Target: Cupin type-2 domain-containing protein from Pseudomonadota

Target sequence: MPKLDLDTIPQTNTTGYPAPYNEPVLGRWYRRLAPPTGLSDFAASHVVLKPGAWSSQRHWHDGEDEMLVMISGEAVLIEDDGRWPMRAGDIAVWPKGSTNGHHLVNESDADCVFVALGGGKKYDTGGGYSDIDMLFTPDGYFHKDGTPYPTTRIP

Starting minibinder sequence: MNEKEYKKYLPAMKEYVAINEELQKMYDLILKHLGDEDKAYFYSVFYVALEDIGYSVVFKELIAKQ

Structure prediction before any mutation:
């Protein structure tokens, strides 16, 4: 069925981030769009970002291209070089390999909604976090010196 | 983890779906649409774990118990 019925797709606010870095993203509620549809070349998420919530810790990917399309509401895009308003219909893109850390923050009083896409080599994706002492690989989260954070489990 | 050989991880995938309500709902949705249990486990667990570290950690632990 090519038109998705979002109400049938599970929504969750889970995160693998170790404490305390998980706290800003507790208001990020998302639905995974690729698994139920058979899409296999990229990840896709429908995201509701509650007032005050972050889309992620500010970060970049070594091996994943990212694209985001604002559907409704407003958020602020924060990057190395500044802050930009994001409103319905606005689009942001981040090619893999750039170290320009990015994320969205909902600084408004209402929910915002966006669709996020991620494409690239699924097994080799890693990256870093611009504002905290953290890197990621397919194996987990690590301090910049390579020592691991405690295991965060999504039971 | 080799995606082409995902069926050898089916015991771990079944266990994860059994303990995680989000993944159970995703499995049921995909099974309803595809009618294929192995593929429903693949898309609800293996694919999600490839994309999300928090799920990957649990899935790898379950694989190691096989």
């Amino acid at each position: 069925m090519p038109k998705l019925d979002l109400d049938t797709i599970p929504q969750t606010n889970t995160t693998g981030y170790p404490a305390p870095y998980n706290e800003p993203v507790l208001g990020r509620w998302y639905r995974r769009l690729a698994p139920p549809t058979g899409l296999s070349d990229f990840a896709a998420s429908h995201v509701v970002l509650k007032p005050g919530a972050w889309s992620s810790q500010r970060h970049w990917h070594d091996g994943e291209d990212e694209m985001l399309v604002m559907i409704s509401g407003e958020a602020v895009l924060i990057e190395d070089d500044g802050r930009w308003p994001m409103r319905a219909g606005d689009i942001a893109v981040w090619p893999k390999g750039s170290t320009n850390g990015h994320h969205l923050v909902n600084e408004s009083d209402a929910d915002c909604v966006f669709v996020a896409l991620g494409g690239g080599k699924k097994y080799d994706t890693g990256g870093g976090y611009s504002d905290i002492d953290m890197l990621f690989t397919p194996d987990g989260y690590f301090h910049k010196d390579g020592t691991p954070y405690p295991t965060t489990r999504i039971p | 983890m080799n995606e082409k050989e995902y069926k050898k991880y089916l015991p771990a995938m079944k266990e994860y779906v059994a303990i995680n309500e989000e993944l159970q709902k995703m499995y049921d949705l995909i099974l309803k649409h595809l009618g294929d249990e192995d593929k429903a486990y693949f898309y609800s667990v293996f694919y999600v774990a490839l994309e999300d570290i928090g799920y990957s950690v649990v899935f790898k632990e379950l694989i190691a118990k096989q």

All structures and binding effects here are model predictions, and experiments might show something different.

## Round 1: Glu3Tyr+Ile30Phe

The Glu3Tyr+Ile30Phe variant is predicted to bind far worse, so the starting sequence remains the working design. The binder's Glu3, in a loop, only grazes target Tyr123, while Ile30 in helix 2 rests against target Pro35 and Pro36. A phenyl ring may crowd those prolines, but the variant cannot be placed reliably enough to tell.

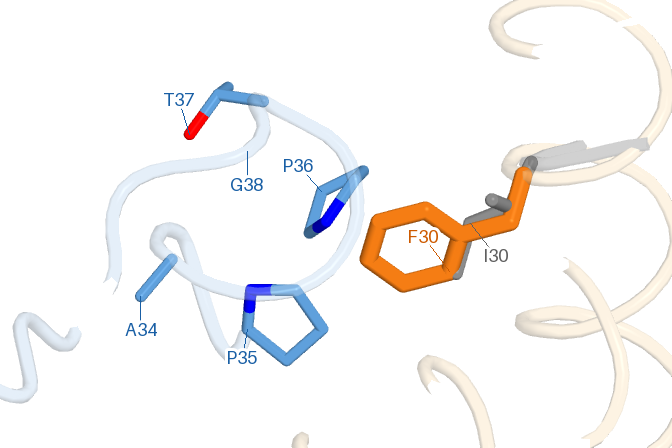
Ile30Phe overlaid on the earlier pose near target Pro35 and Pro36, with the old side chain gray, the new one orange and target residues blue. Dashes in these pictures mark polar contacts in a single prediction; a bond that most other predictions lack is treated as absent in the text.

## Round 2: Ser56Asn+Lys60Glu

Versus the working design, Ser56Asn+Lys60Glu binds far worse in the model. Both positions lie in helix 4. Ser56 brushes target Pro138 and Lys60 forms a salt bridge with target Asp139, whereas neither replacement holds a contact. Putting an acid opposite an acid is the likely problem, though the binder's Tyr47 and Tyr55 also lose contacts.

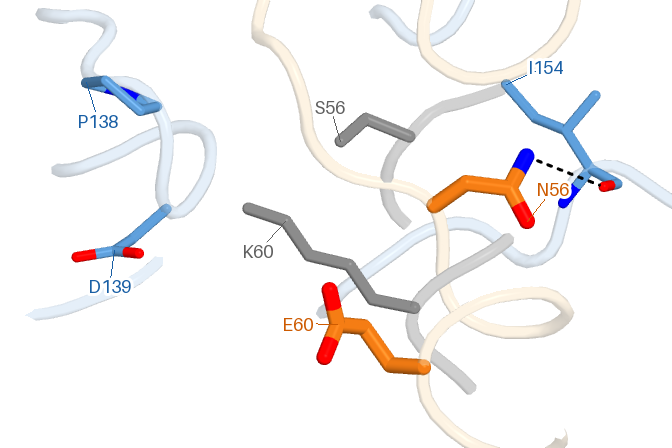
Ser56Asn+Lys60Glu near target Pro138 and Asp139.

## Round 3: Glu3Asn+Asn20Tyr

The predicted effect of Glu3Asn+Asn20Tyr on binding is strongly unfavorable. Glu3 has little contact to lose, but Asn20, in the loop before helix 2, hydrogen-bonds to the backbone of target Pro155. A long aromatic side chain may not reproduce that bond, although the variant's position is too uncertain to confirm this.

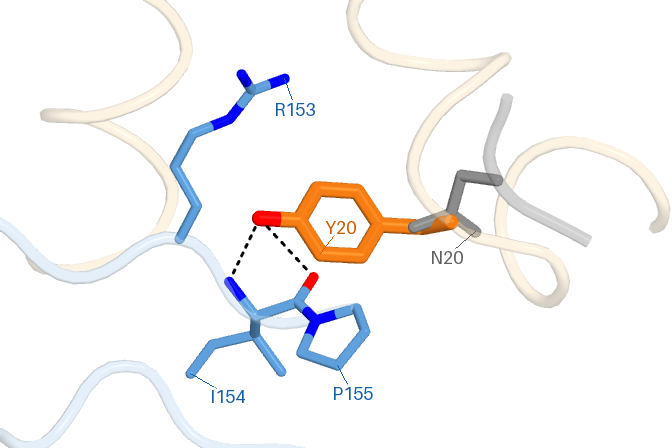
Asn20Tyr near target Ile154 and Pro155.

## Round 4: Leu29Val+Tyr55Trp

If you make Leu29Val+Tyr55Trp, predicted binding drops steeply. Leu29 in helix 2 covers target Thr8, Ile9 and Pro36. Tyr55 in helix 4 hydrogen-bonds to target Thr14 and lies against Arg32 and Ile154. Valine shortens one side chain and tryptophan enlarges the other, and no dependable binding arrangement emerges.

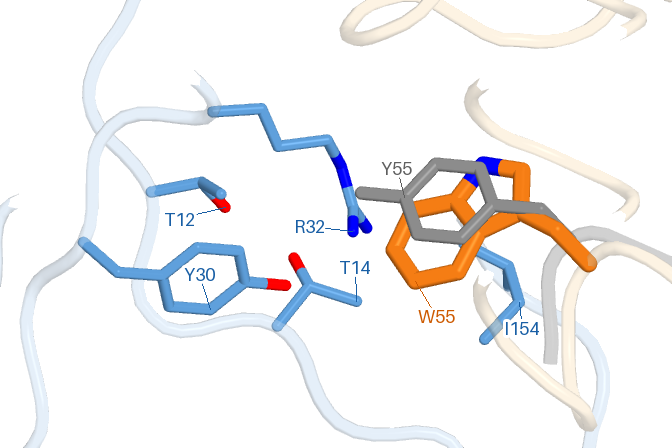
Tyr55Trp near target Thr14, Arg32 and Ile154.

## Round 5: Glu22Gln+Tyr47Glu

For Glu22Gln+Tyr47Glu, computed affinity is much lower than for the working design. Glu22 in helix 2 pairs with target Arg32, a salt bridge that neutral glutamine cannot make. Tyr47 in helix 3 touches target Pro35 and Ser40 and hydrogen-bonds to the Leu39 backbone, and glutamate removes its ring. Either loss could matter, but the new interface is unresolved.

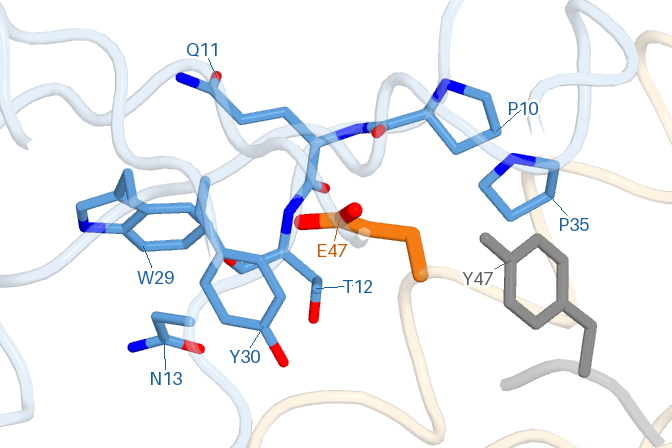
Tyr47Glu overlaid on the earlier pose, with target Thr12, Trp29, Tyr30 and Pro35.

## Round 6: Leu29Val+Val57Ser

With Leu29Val+Val57Ser, predicted affinity falls sharply. Val29 touches target Pro10 in place of Thr8, Ile9 and Pro36. In helix 4, Val57 sits against target Thr151, which serine only skims. The binder's Glu22 gains a hydrogen bond, but its Tyr55 loses target Thr14 and Arg32. The smaller side chains probably bury too little surface.

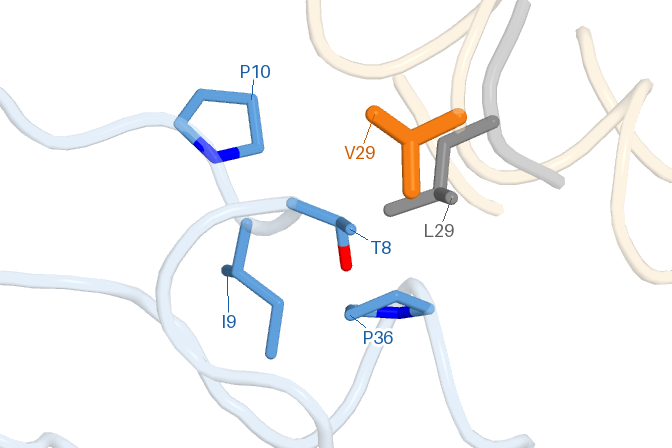
Leu29Val near target Thr8, Ile9, Pro10 and Pro36.

## Round 7: Leu50Ile+Tyr55Leu

The Leu50Ile+Tyr55Leu variant is expected to bind far worse. In helix 3, Ile50 preserves leucine's contact with target Tyr123. Leu55 still reaches target Ile154 but, lacking the ring and hydroxyl, gives up Arg32 and the hydrogen bond to Thr14. That makes position 55 the likelier cause.

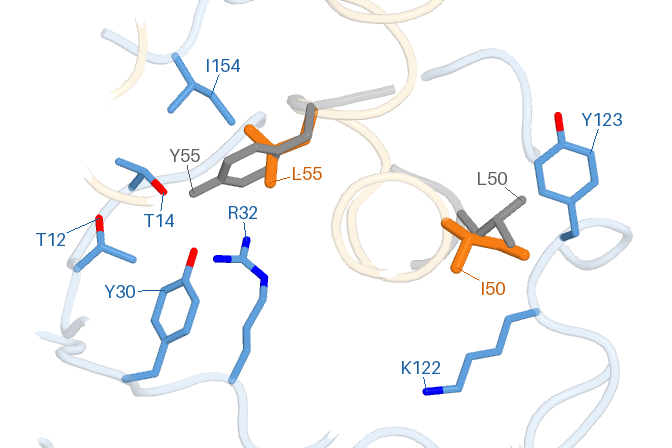
Leu50Ile+Tyr55Leu with target Thr14, Arg32, Tyr123 and Ile154.

## Round 8: Asn20Ile+Glu61Val

Compared with the working design, Asn20Ile+Glu61Val is predicted to bind much more weakly. Isoleucine has no amide to offer target Pro155, and valine cannot replace the salt bridge from Glu61 in helix 4 to target Arg153. Both changes remove polar groups near the target's C-terminus, which may explain why the model cannot settle on a placement.

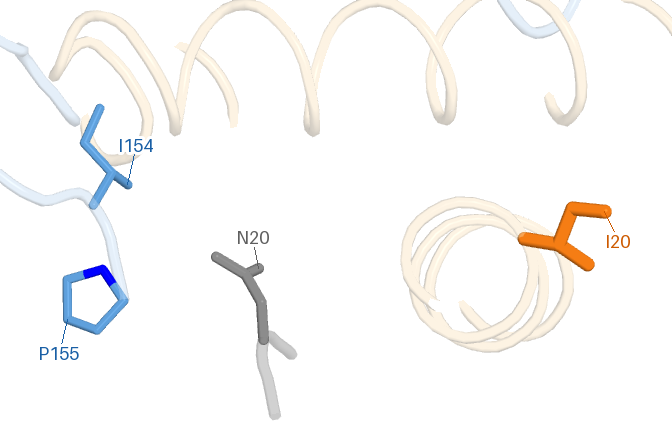
Asn20Ile overlaid on the earlier pose beside target Ile154 and Pro155.

## Round 9: Asn20Thr+Ser56Lys

Asn20Thr+Ser56Lys has a very unfavorable computed effect on binding. Threonine is polar but may be too short to reach the target's Pro155 backbone, while lysine adds length and charge near target Pro138. With the docking uncertain, neither explanation can be checked.

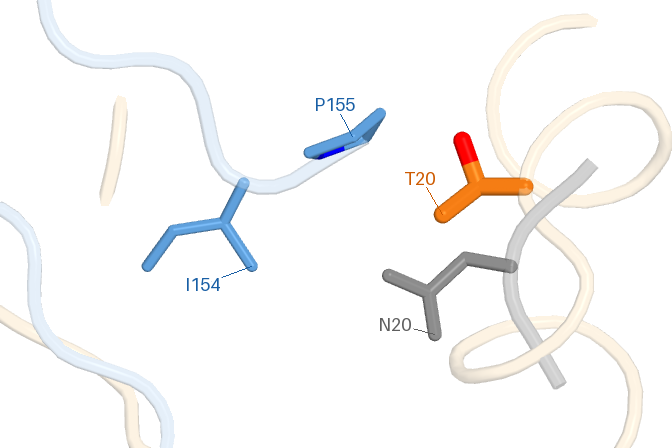
Asn20Thr overlaid on the earlier pose beside target Ile154 and Pro155.

## Round 10: Leu50Met+Gly54Trp

If you make Leu50Met+Gly54Trp, predicted binding stays about level, and the working design is unchanged. Met50 leaves target Tyr123 and just grazes Lys122. In helix 4, Gly54's backbone hydrogen bond to target Ile154 gives way to tryptophan contacts with Thr15 and Gly16. The added surface may offset these losses, along with the binder's Asn20 leaving target Pro155 and its Leu29 leaving Pro36.

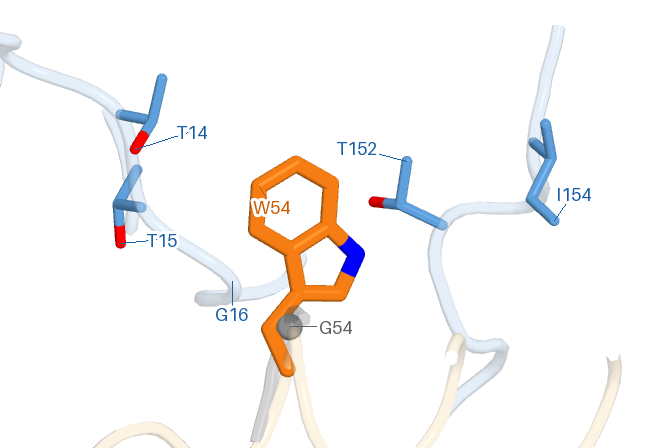
Gly54Trp near target Thr15, Gly16 and Ile154.

## Round 11: Asn20Tyr+Tyr43Lys

Predicted affinity for Asn20Tyr+Tyr43Lys is far below that of the working design. Tyr43 in helix 3 leans on target Pro35, and a flexible lysine is probably a poorer partner for a proline ring. No trustworthy placement emerges. Every Asn20 replacement so far has fared badly, though always alongside another change.

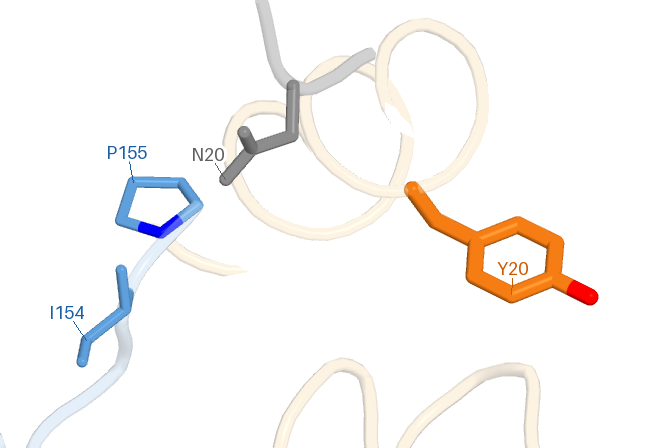
Asn20Tyr overlaid on the earlier pose beside target Ile154 and Pro155.

## Round 12: Tyr55Ile+Glu61Ile

With Tyr55Ile+Glu61Ile, modelled affinity falls a long way. Isoleucine can supply neither Tyr55's hydrogen bond to target Thr14 nor Glu61's charge opposite target Arg153. The complex is poorly defined, but the result suggests that hydrophobic bulk alone does not suit this pair of positions.

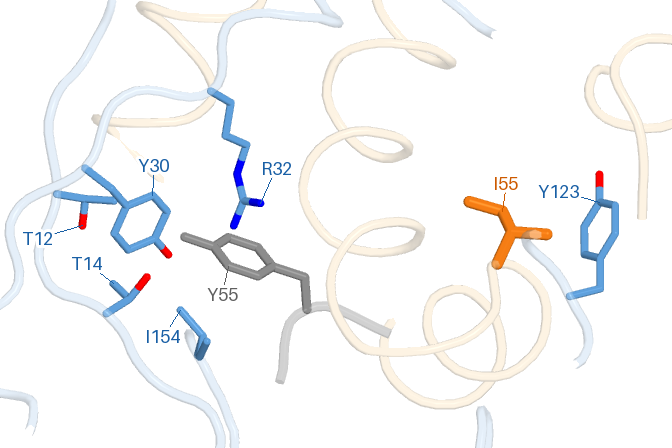
Tyr55Ile overlaid on the earlier pose near target Thr14, Arg32 and Ile154.

## Round 13: Phe46Leu+Lys60Arg

The Phe46Leu+Lys60Arg variant is predicted to bind far worse. Position 46 in helix 3 makes no lasting target contact with either residue. Arg60 keeps the salt bridge to target Asp139 and adds a hydrogen bond to the Pro138 backbone. The binder's Tyr55 loses target Arg32, but its Tyr16 and Met26 gain contacts, so the interface does not explain the drop.

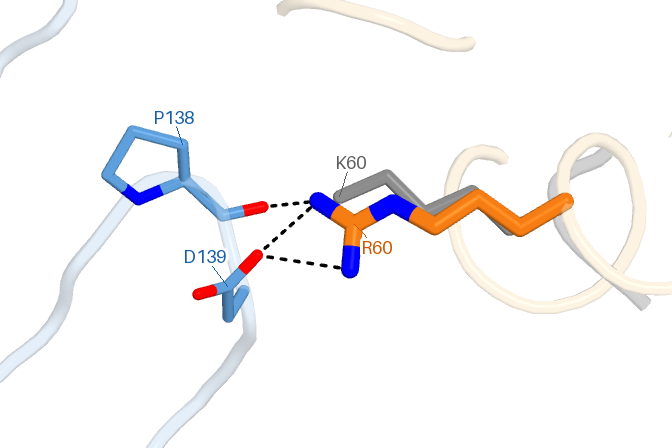
Lys60Arg beside target Pro138 and Asp139.

## Round 14: Tyr43Trp+Asp52Trp

Against the working design, Tyr43Trp+Asp52Trp binds far more weakly in the model. Asp52, in the loop between helices 3 and 4, forms a salt bridge with target Arg32. Tryptophan removes that charge, and position 43 gains bulk where it met target Pro35. Lost attraction and crowding are both plausible, but the variant has no reliable placement.

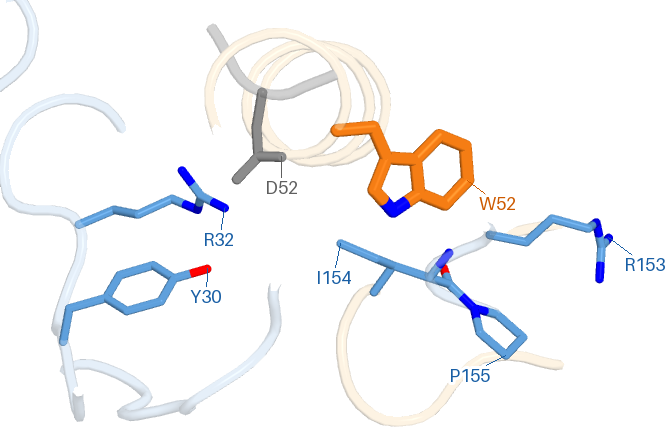
Asp52Trp overlaid on the earlier pose near target Tyr30, Arg32 and Ile154.

## Round 15: Leu29Tyr+Gly54Ser

The predicted effect of Leu29Tyr+Gly54Ser is favorable, and this variant becomes the working design. Tyr29 keeps target Thr8, Ile9 and Pro36 and adds Pro10, which the binder's Met26 releases. Ser54 loses the backbone bond to target Ile154, but the binder's Asn20 switches from Pro155 to bond with the Ile154 backbone. Val57 also gains target Asp139. A broad ring plausibly suits the proline-rich patch, though the two changes cannot be separated.

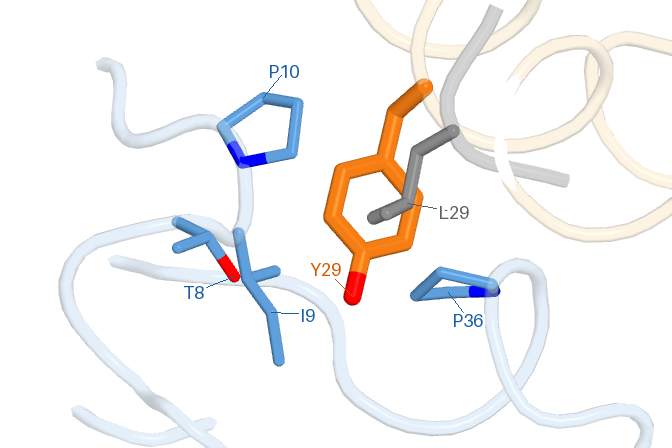
Leu29Tyr near target Thr8, Ile9, Pro10 and Pro36.

## Round 16: Lys25Arg+Tyr47Trp

If you make Lys25Arg+Tyr47Trp, expected binding hardly moves, and neither change is carried forward. Arg25 in helix 2 lies against target Pro10 as lysine does. Trp47 keeps target Pro35 and Ser40, trades Gly38 for Ala34 and Leu39, and hydrogen-bonds to the Leu39 backbone. Both changes conserve side-chain character, which may be why they are tolerated.

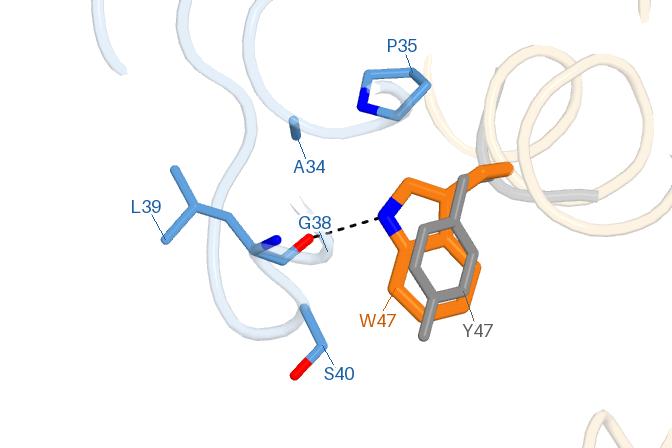
Tyr47Trp near target Ala34, Pro35, Leu39 and Ser40.

## Round 17: His33Asn+Ser56Asn

For His33Asn+Ser56Asn, predicted affinity is higher, making this the new working design. Position 33 in helix 2 has no persistent target contact before or after. Ser56 by now only brushes target Tyr123, whereas Asn56 hydrogen-bonds to the target's Pro138 backbone, taking over from the binder's Lys60. The longer amide may explain the gain. Its presence here also points to Lys60Glu as the problem in round 2, although the background differs.

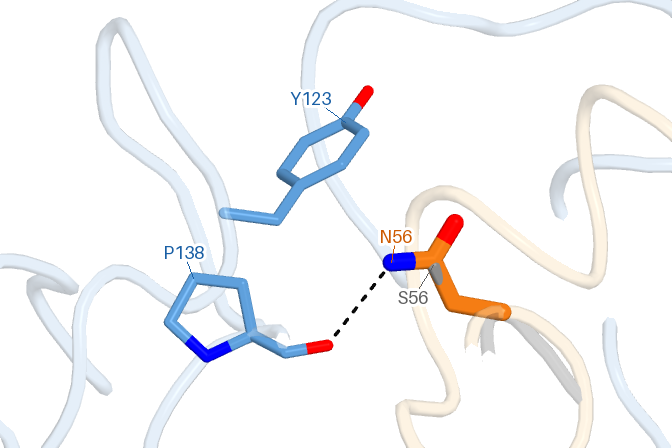
Ser56Asn with target Tyr123 and Pro138.

## Round 18: Gln24Lys+Ile30Thr

With Gln24Lys+Ile30Thr, computed affinity falls, and the variant is set aside. Position 24 in helix 2 stays off the interface, and Thr30 still touches target Pro36. However, the binder shifts: its Asn20 bond returns from target Ile154 to Pro155, and its Glu22 loses the hydrogen bond to target Thr12 and contact with Thr14. A smaller, polar residue may seat helix 2 less well.

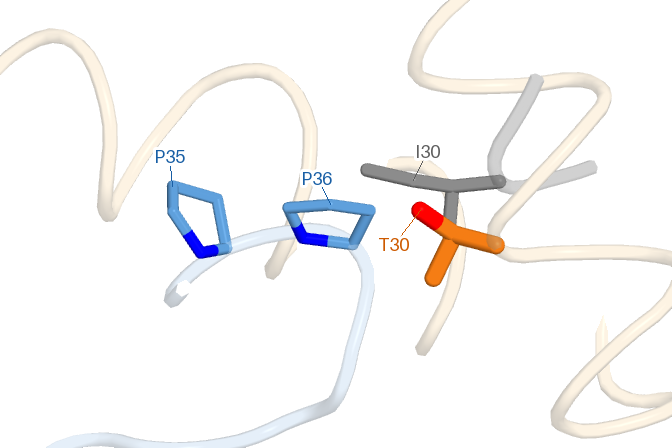
Ile30Thr beside target Pro35 and Pro36.

## Round 19: Tyr27Phe+Ile30Thr

The Tyr27Phe+Ile30Thr variant is predicted to bind worse and is not kept. Position 27 in helix 2 holds no target contact either way, and Thr30 retains target Pro36. The binder shifts again, with its Asn20 returning to target Pro155, its Glu22 leaving Thr14 and its Tyr29 leaving Pro10. Similar results with two different accompanying changes implicate Ile30Thr.

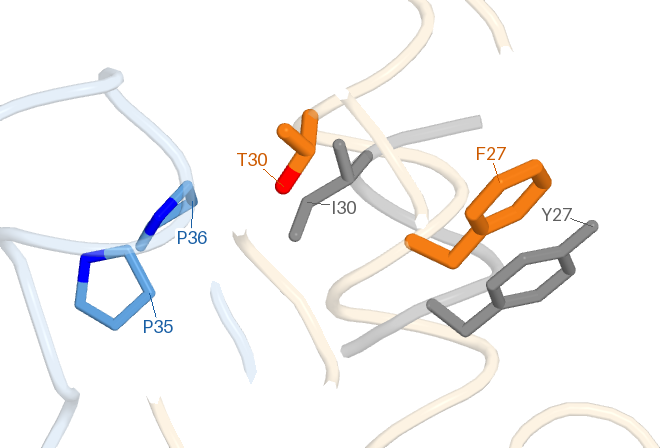
Tyr27Phe+Ile30Thr with target Pro35 and Pro36.

## The resulting design

The best design comes from round 17 and carries Leu29Tyr+His33Asn+Gly54Ser+Ser56Asn. It is predicted to bind far better than the start, with a confidently modelled interface.

Final sequence: MNEKEYKKYLPAMKEYVAINEELQKMYDYILKNLGDEDKAYFYSVFYVALEDISYNVVFKELIAKQ

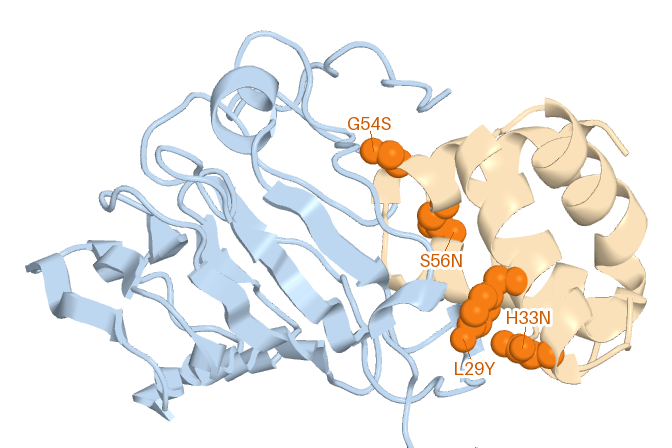
The final complex, with the target pale blue, the binder pale orange and side chains that differ from the start as orange spheres.

## What this target wants

The predictions favor broad, largely nonpolar cover for the target's prolines. The binder's Tyr29 spans target Pro10 and Pro36, with Ile30 beside it and tyrosine or tryptophan at position 47 against target Pro35. Hydrophobic binder residues fill out the interface: Leu50 against target Tyr123, Ile53 against Phe136 and Tyr141, and Tyr55 against Ile154.

They also favor complementary charges, with the binder's Glu51 and Asp52 facing target Arg32, Glu61 facing Arg153 and Lys60 facing Asp139. Binder amides at positions 20 and 56 reach the target backbone at Ile154 and Pro138, and Glu22 hydrogen-bonds to target Thr12. Position 54 appears to accept both small and large side chains.

Since changes always come in pairs, individual effects remain inferences. With that caveat, the predictions argue against valine at binder position 29, threonine or phenylalanine at 30, replacing Asn20 or Tyr55, and removing or reversing the charges that form salt bridges.